Engineer: How does a nanobody grip a site where greasy helical side chains lie beside charged loops and a strand with backbone groups to satisfy? That is the problem posed by this NAD(P)H-dependent oxidoreductase from Lentilactobacillus.

The target sequence is: MKTILIFDHPYTLAASHNQPHFRSYSAAVAQKVIDHLHQKNINVDIIDLHQDKFDPVMHAEDLNNWRTKRSLNSQVDHYFNQLLQADQIIFVFPIWWELMPAMTKGFIDKVLSVNYSAMNDRASGNTK

The starting nanobody is: QVQLVESGGGLVQPGGSLRLSCVASGFTGDNGMWNWFRQAPGKEREFVAGVWKRYGSEYYADSVKGRFTVSRDDAKNTVYLQMNSLKPEDTGVYYCKRLDSDDFRFLWGQGTQVTVSS

The predicted pose of the binder on its target:
Amino acid sequence: MKTILIFDHPYTLAASHNQPHFRSYSAAVAQKVIDHLHQKNINVDIIDLHQDKFDPVMHAEDLNNWRTKRSLNSQVDHYFNQLLQADQIIFVFPIWWELMPAMTKGFIDKVLSVNYSAMNDRASGNTK
Amino acid sequence: QVQLVESGGGLVQPGGSLRLSCVASGFTGDNGMWNWFRQAPGKEREFVAGVWKRYGSEYYADSVKGRFTVSRDDAKNTVYLQMNSLKPEDTGVYYCKRLDSDDFRFLWGQGTQVTVSS
């Protein structure tokens, strides 16, 4: 079983480990999730959207590539290939003003193209 | 319950054709990654083809480009894999895989056997 963890915080996961002033609640949650999955012998691949400098904007060229079945965005193709091997996706992000961050929204739009029913769940923006 | 059921597998001669079907039930969306994989004897599962409906995208592994066509019938909640010019190396169990957008888990069907042999 393989999990893809999508991390979205301006203070990247790597920076939060190495520099105390870049620590974040989201990074602490992500680490707890990673530790839990490892205890269950579940493989975890991490996608850190800020570290990758992911472009969340749906450009006209992106739409044209979808219609013509071409790829011009190697980053999106790389994420897509990782998802082909996945059994589940876990998103870790802060809730900005009761909404998901722009990069997470962009990932869902550009890479997943799914409805947002799971993203409308307001039951938890925090971890315990 | 959320289910995927494949059908249409069988024995076929090299150069022949088959059409596989994958019927989904219990999914609430009309979107997402809806993919075909195959597993040859003694090998790992490999991606074959997929469709993302929202933007009309279809994707193919290089080994099947030009021979296989994926399509979707939303009224029947079904995805098809039309396999033409079949080769012995296309032999394997073909699986349907789809993202459940309610919990972001991928679901697999039970598979349908395709055998290409003289």

Analyst: It has to cover the hydrophobic surface while giving buried polar groups a partner. Every structure here is a prediction, and each verdict on binding is computed from those structures rather than measured. Numbering runs sequentially along each chain, with no antibody scheme. All mutations are in the nanobody, and each design is compared with the best so far, the parent sequence.

Engineer: Is predicted binding lower or higher after N31T+R105D?

Analyst: Lower. Thr31 touches target Val114 just as Asn31 does, but Asp105 loses the arginine's hydrogen bond and packing with target Gln88. The pose shifts, and the nanobody's Phe104 loses its backbone hydrogen bond to target Ile89. Disruption along this strand is a plausible cause.

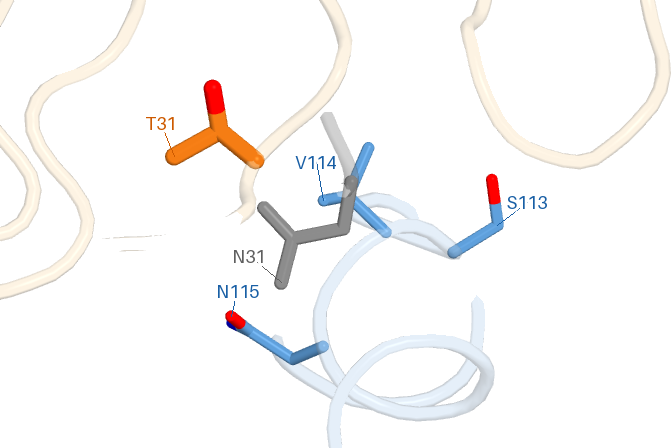
N31T beside target Ser113, Val114 and Asn115, with the old side chain gray, the new one orange and target residues blue. The close-ups each come from a single predicted structure, whose polar contacts are dashed; a bond that most other predictions lack is treated as absent in the text.

Engineer: Does N31W+Y59V improve recognition of the target?

Analyst: No, predicted recognition worsens. In CDR1, Trp31 leaves target Val114 for Leu112 and Ser113. In CDR2, Val59 meets target Leu84, whereas Tyr59 lies against Phe80. The nanobody shifts and loses its Arg54 and Tyr55 contacts, so the new packing apparently fails to replace the old.

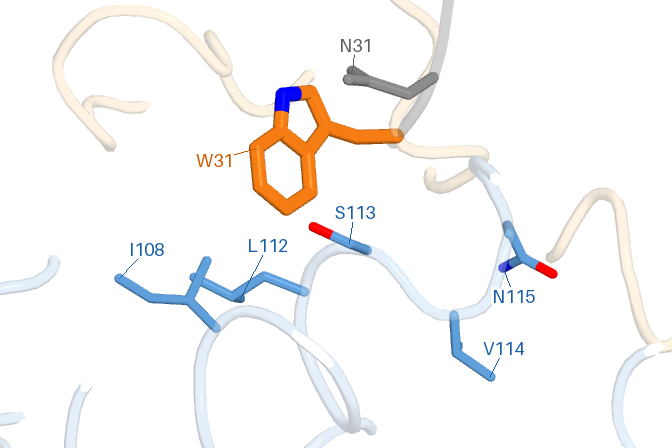
N31W near target Leu112, Ser113 and Val114.

Engineer: I'm tempted to drop S57A+K97L. Would I miss a better binder?

Analyst: No, drop it; predicted binding declines sharply, with no reliable pose. Ser57 only grazes target Lys69, but Lys97 in CDR3 hydrogen-bonds to the backbone of target Leu84 and Ala86, at a helix end. Leucine's side chain cannot donate those bonds, making it the likelier culprit.

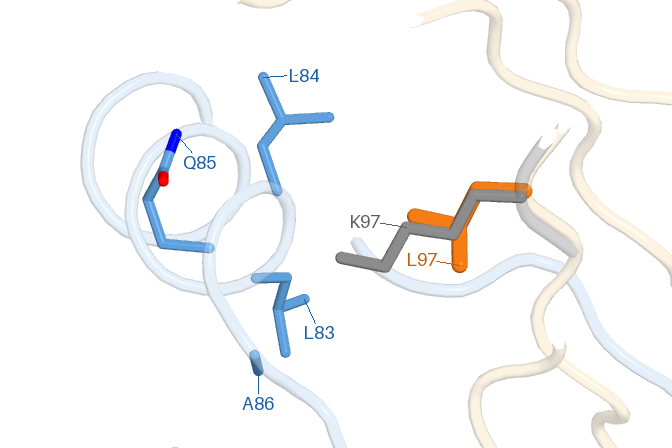
K97L overlaid on the parent pose, beside target Leu84 and Ala86.

Engineer: Does W52V+L99V+F106H sacrifice binding strength?

Analyst: Yes, a great deal of predicted strength, and no dependable complex emerges. In the parent, Trp52 covers target Phe80 and Val111, Leu99 meets Ile89, and Phe106 rests on Ala86, Asp87 and Ile89. Three hydrophobic contacts become smaller or more polar together, so none can be singled out.

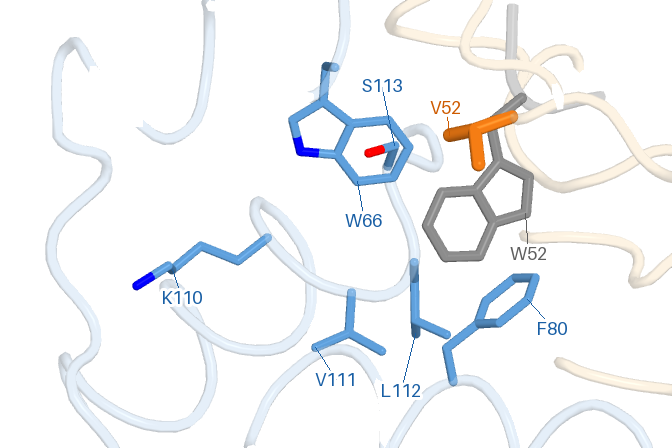
W52V overlaid on the parent pose, near target Phe80 and Val111.

Engineer: Should I expect D103T+F104W to leave binding intact, or change it?

Analyst: Expect a change for the better, and this becomes the parent sequence. Position 103 has no steady contact either way. Trp104 keeps the backbone hydrogen bond to target Ile89 and the packing on Ile89, Phe91 and Leu112, while trading Met119 for Ile108 and Val114. The larger indole probably fills this hydrophobic patch better, though it is not tested alone.

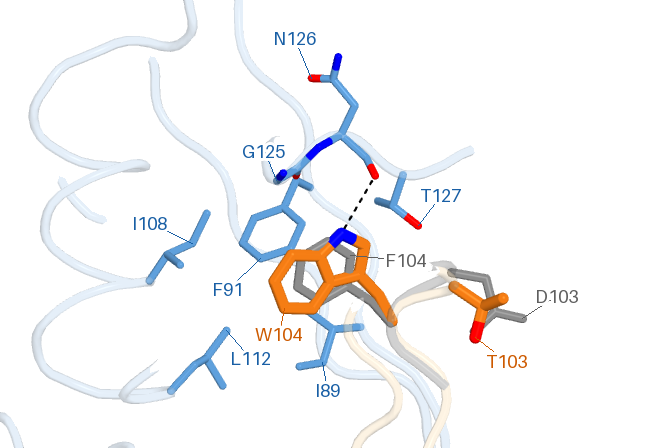
F104W and D103T, with target Ile89, Phe91, Ile108 and Leu112.

Engineer: Before I order W52V+Y55R, does it hurt binding?

Analyst: No, it is predicted to help, and both mutations carry forward. Val52 gives up the tryptophan's hydrogen bond to target Ser113 and packs against Phe80. Where Tyr55 only brushes the target, Arg55 contacts Trp66 and Leu72 and hydrogen-bonds to Ser113 and the backbone of Lys110 and Val111. The smaller valine may make room for that long donor. Evidently W52V is tolerable in the right company.

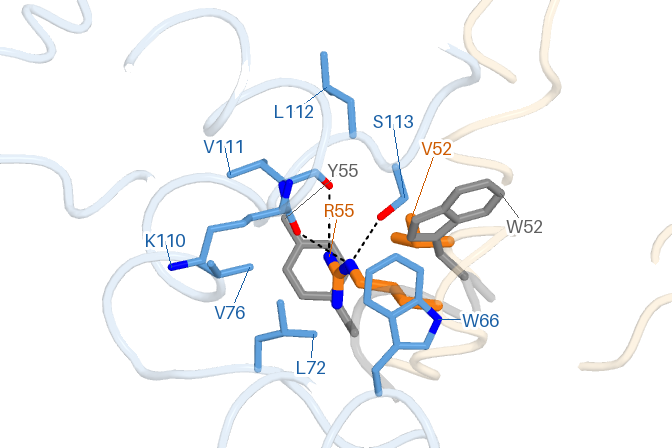
Y55R and W52V, with the old binder overlaid on the new pose, near target Trp66, Val111 and Ser113.

Engineer: Does predicted binding go up or down with D30G+E58N+L99I?

Analyst: Down. Gly30 loses the aspartate's contact with target Asn115, Asn58 loses a faint one with Lys69, and Ile99 moves from target Ile89 to Leu112. The pose shifts, taking framework Phe37 and Phe47 off target Leu84 and Phe80. Branching nearer the backbone may suit position 99 less well, but that is not isolated.

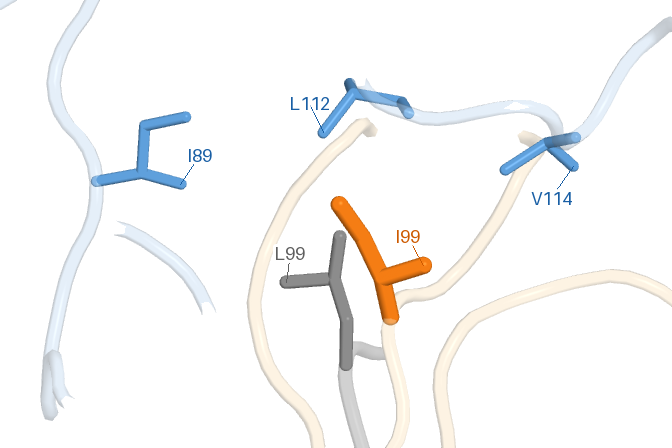
L99I among target Ile89, Leu112 and Val114.

Engineer: Does L99Y+D102L give better recognition?

Analyst: No, modelled recognition worsens. Tyr99 leaves target Ile89 for Leu112 and Tyr116, and Leu102 forfeits the aspartate's salt bridge to target Arg122. The nanobody again shifts and loses those framework contacts, perhaps because the ring needs more room than leucine.

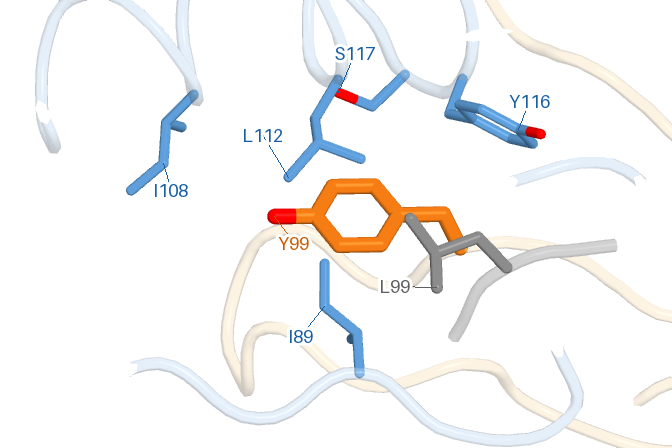
L99Y near target Ile89, Leu112 and Tyr116.

Engineer: If I drop K53G+S101A+D102E, do I miss a better binder?

Analyst: Yes, keep it; it is predicted to bind better and becomes the parent sequence. The mutated residues explain little. Gly53 barely reaches target Ser113, Ala101 touches Val114 as serine does, and Glu102 loses the Arg122 salt bridge. Elsewhere, the nanobody's Met33 and Leu99 gain target Leu112 and its Glu58 forms a salt bridge with Lys69, while Arg55 loses its backbone hydrogen bonds. The gain may come from how the loops settle.

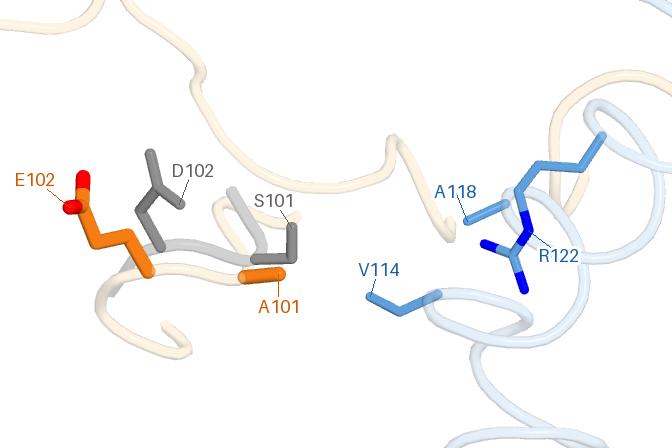
S101A and D102E, with target Val114, Ala118 and Arg122.

Engineer: Does D30S+R55G+G56D cost binding strength?

Analyst: Yes, predicted strength is sacrificed. Position 30 is marginal before and after. Gly55 loses the arginine's packing on target Trp66, and although Asp56 now touches that ring, the nanobody's Ser57 and Glu58 lose hydrogen bonds to the backbone of target Arg70 and Lys69. CDR2 seems to sit less securely.

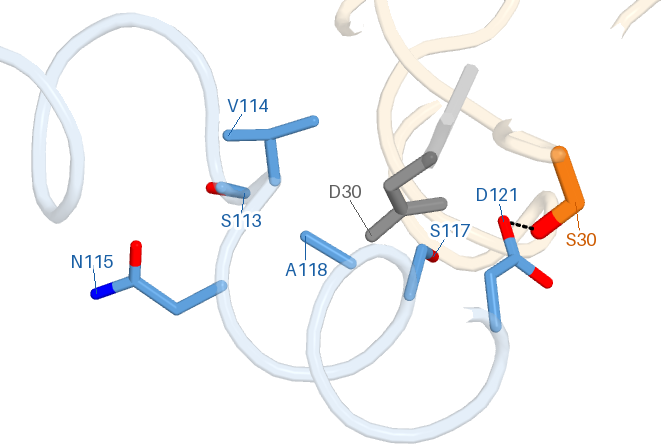
D30S near target Ser113, Asn115 and Asp121.

Engineer: Would L99W+A101M+R105Q preserve binding or alter it?

Analyst: Alter it, much for the worse in the prediction. Trp99 keeps target Ile89 and Leu112 and adds Phe91, while Met101 moves from Val114 to Tyr116. Gln105, however, loses target Gln88, and the shifted pose costs framework contacts with Phe80 and Leu84. Extra local packing apparently cannot pay for unseating the rest.

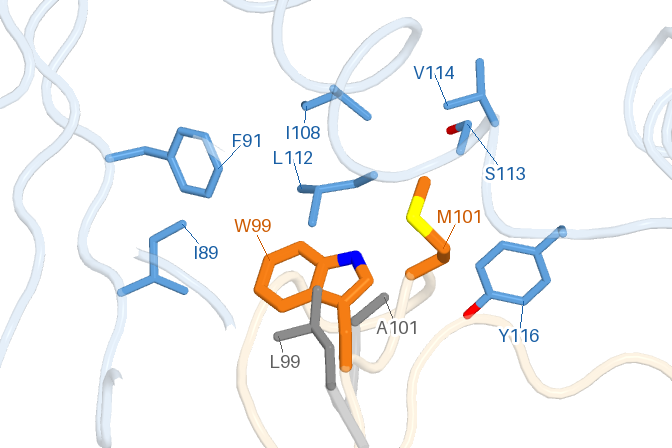
L99W and A101M, with target Ile89, Phe91, Leu112 and Tyr116.

Engineer: Before Y59L+K97P goes on the order sheet, does it hurt?

Analyst: Yes, predicted binding suffers badly, leaving no trustworthy pose. The parent's Tyr59 packs on target Ser71, Asp77 and Phe80 and hydrogen-bonds to Asp77, a bond leucine's side chain cannot make. Proline removes the Lys97 amine that serves the target backbone and may also distort the base of CDR3.

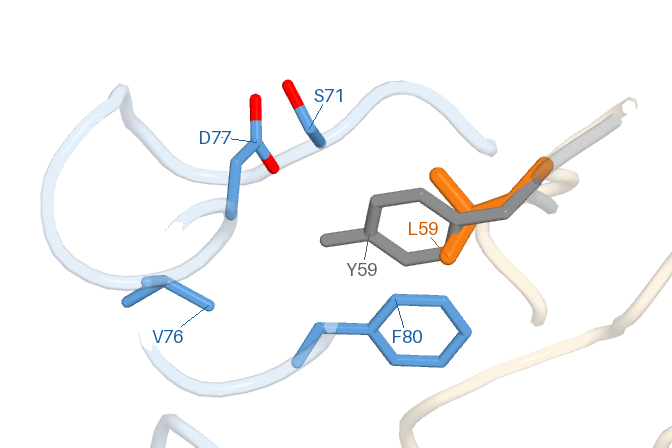
Y59L overlaid on the parent pose, beside target Ser71, Asp77 and Phe80.

Engineer: Is binding lower or higher after R105S+F106H?

Analyst: Far lower by prediction, and the complex cannot be placed with confidence. Serine is probably too short to replace Arg105 against target Gln88, and histidine is more polar than the Phe106 ring lying on target Ala86, Asp87 and Ile89. Either could loosen this stretch of CDR3.

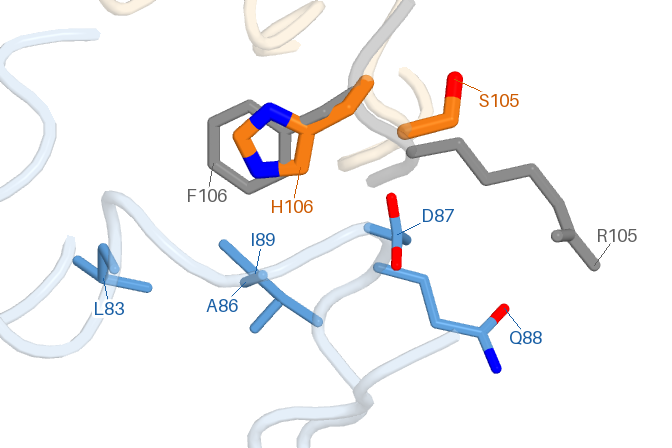
F106H and R105S overlaid on the parent pose, along target Ala86, Asp87, Gln88 and Ile89.

Engineer: Does D30T+G53K+G56L confer improved recognition?

Analyst: No, computed recognition worsens. Thr30 and Lys53 lose what were only faint contacts, and Leu56 skims target Trp66 and Lys69 as glycine does. Those contacts hardly explain it, but the pose moves and loses framework packing. Replacing two glycines may restrict the shape of CDR2.

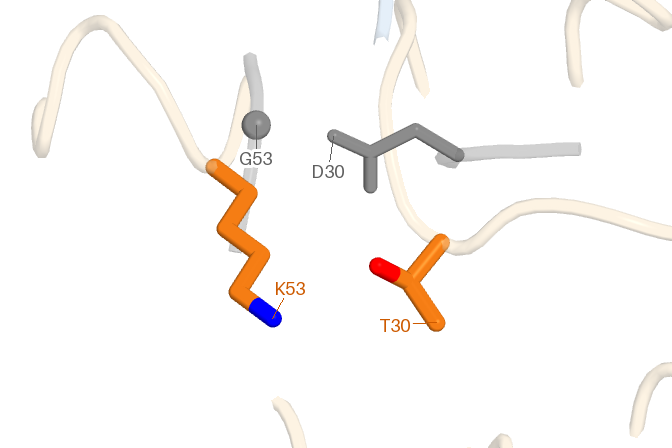
D30T and G53K, with the old binder overlaid on the new pose and no target residue close enough to draw.

Engineer: I'm tempted to skip S57L+F106Y. Would that lose a better binder?

Analyst: No, skip it; predicted binding falls steeply. Leu57 packs on target Arg70 and Ser71 but lacks serine's hydrogen bond to the Arg70 backbone. Tyr106 gains a hydrogen bond to the backbone of target Leu83 yet loses Ile89. The nanobody's Phe37, Phe47 and Glu58 also lose contacts, so the new bond seems poor compensation.

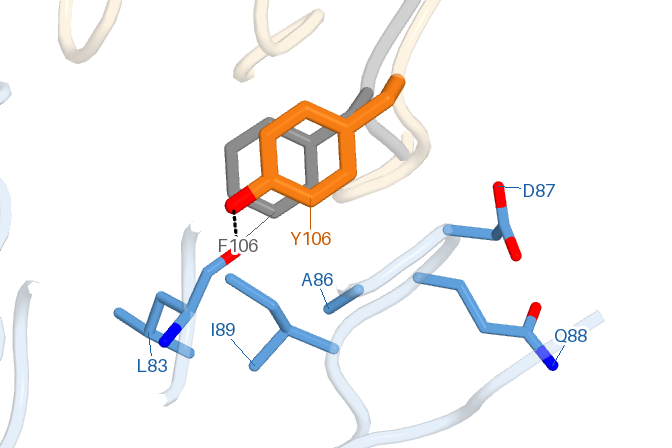
F106Y beside target Leu83, Ala86, Asp87 and Ile89.

Engineer: Does V52L+S57W+K97L sacrifice strength?

Analyst: Yes, heavily in the model, which finds no convincing pose. Leucine enlarges the Val52 side chain set against target Phe80 and Leu112, tryptophan replaces the small hydrogen-bonding Ser57, and the Lys97 amine disappears. Every design lacking that lysine fares this way, though each has other mutations too.

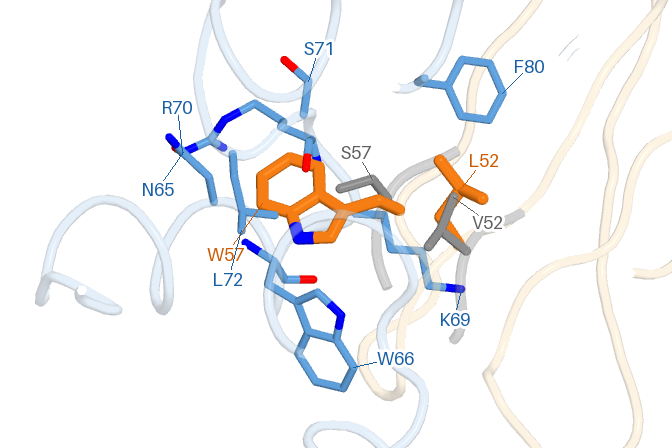
S57W and V52L overlaid on the parent pose, near target Trp66, Arg70 and Phe80.

Engineer: Should I expect G56N+Y59F to leave binding intact?

Analyst: No, expect a change for the worse. Asn56 only grazes target Lys69. Phe59 keeps target Phe80 but loses Ser71 and Asp77, including the hydrogen bond, and the nanobody's Glu58 loses its backbone bond to Lys69. The tyrosine hydroxyl probably matters, although losing Gly56 may contribute.

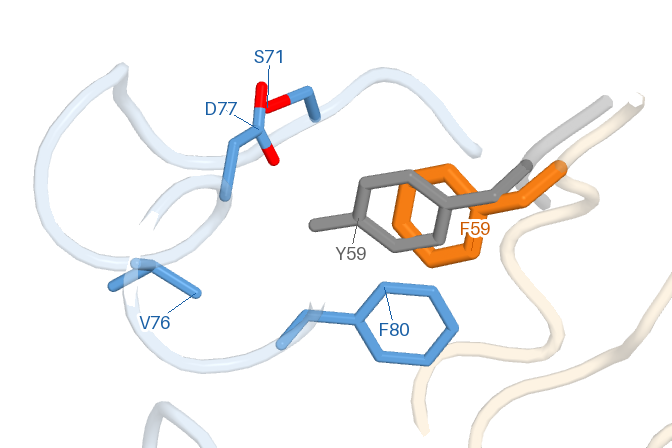
Y59F beside target Ser71, Asp77 and Phe80.

Engineer: Before I order M33V+F106N, does it hurt binding?

Analyst: Yes, predicted binding suffers greatly, and no credible pose remains. The parent's flexible Met33 spans target Phe80, Leu83 and Leu112, a reach valine probably lacks. Asparagine replaces the Phe106 ring with a small polar group beside target Ile89.

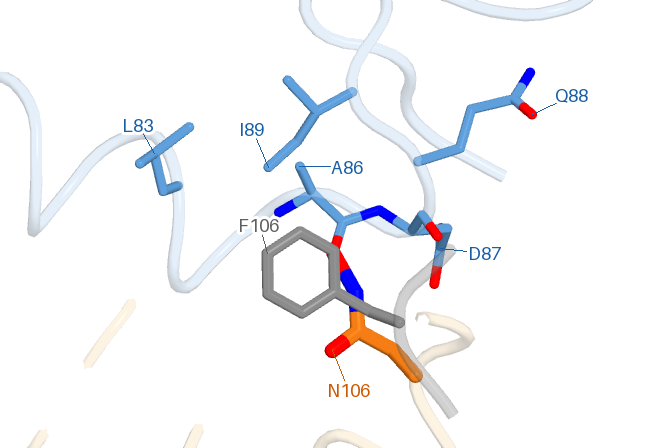
F106N overlaid on the parent pose, near target Ala86, Asp87 and Ile89.

Engineer: Which design is best overall?

Analyst: The one carrying W52V+K53G+Y55R+S101A+D102E+D103T+F104W. It is predicted to bind far better than the start, with a confidently modelled interface.

Its sequence is: QVQLVESGGGLVQPGGSLRLSCVASGFTGDNGMWNWFRQAPGKEREFVAGVVGRRGSEYYADSVKGRFTVSRDDAKNTVYLQMNSLKPEDTGVYYCKRLDAETWRFLWGQGTQVTVSS

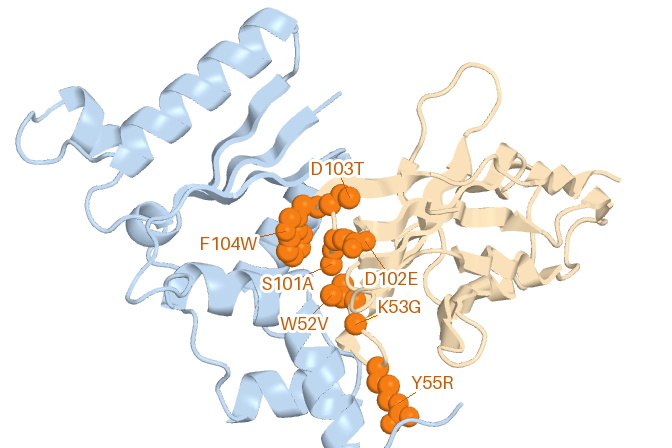
The whole final complex, with the target pale blue, the binder pale orange and side chains that differ from the start as orange spheres.

Engineer: So what does this target want from a binder?

Analyst: The predictions favor well-fitted hydrophobic side chains flanked by specific polar partners. In CDR3, that means a large aromatic, Trp104, against target Ile89, Phe91, Ile108, Leu112 and Val114, with medium-sized Leu99 and nonpolar Phe106 alongside. Positions 104 and 106 also make backbone hydrogen bonds to target Ile89 and Asp87. Lys97 donates to the backbone of target Leu84 and Ala86, and Arg105 pairs with Gln88.

Around target Phe80, Leu83 and Leu84, they favor flexible Met33, compact Val52 and the framework rings Phe37 and Phe47. In CDR2, Arg55 lies on target Trp66, small Ser57 bonds to the Arg70 backbone, acidic Glu58 pairs with Lys69, and Tyr59 offers its hydroxyl to Asp77.

Since the mutations come in groups, these preferences are inferences. The predictions argue against removing the donors at 57, 59 and 97, shortening Arg105, putting polar groups at 106, adding bulk at 99 or replacing Gly56. They also disfavor new contacts that come at the price of pulling the framework off target Phe80 and Leu84.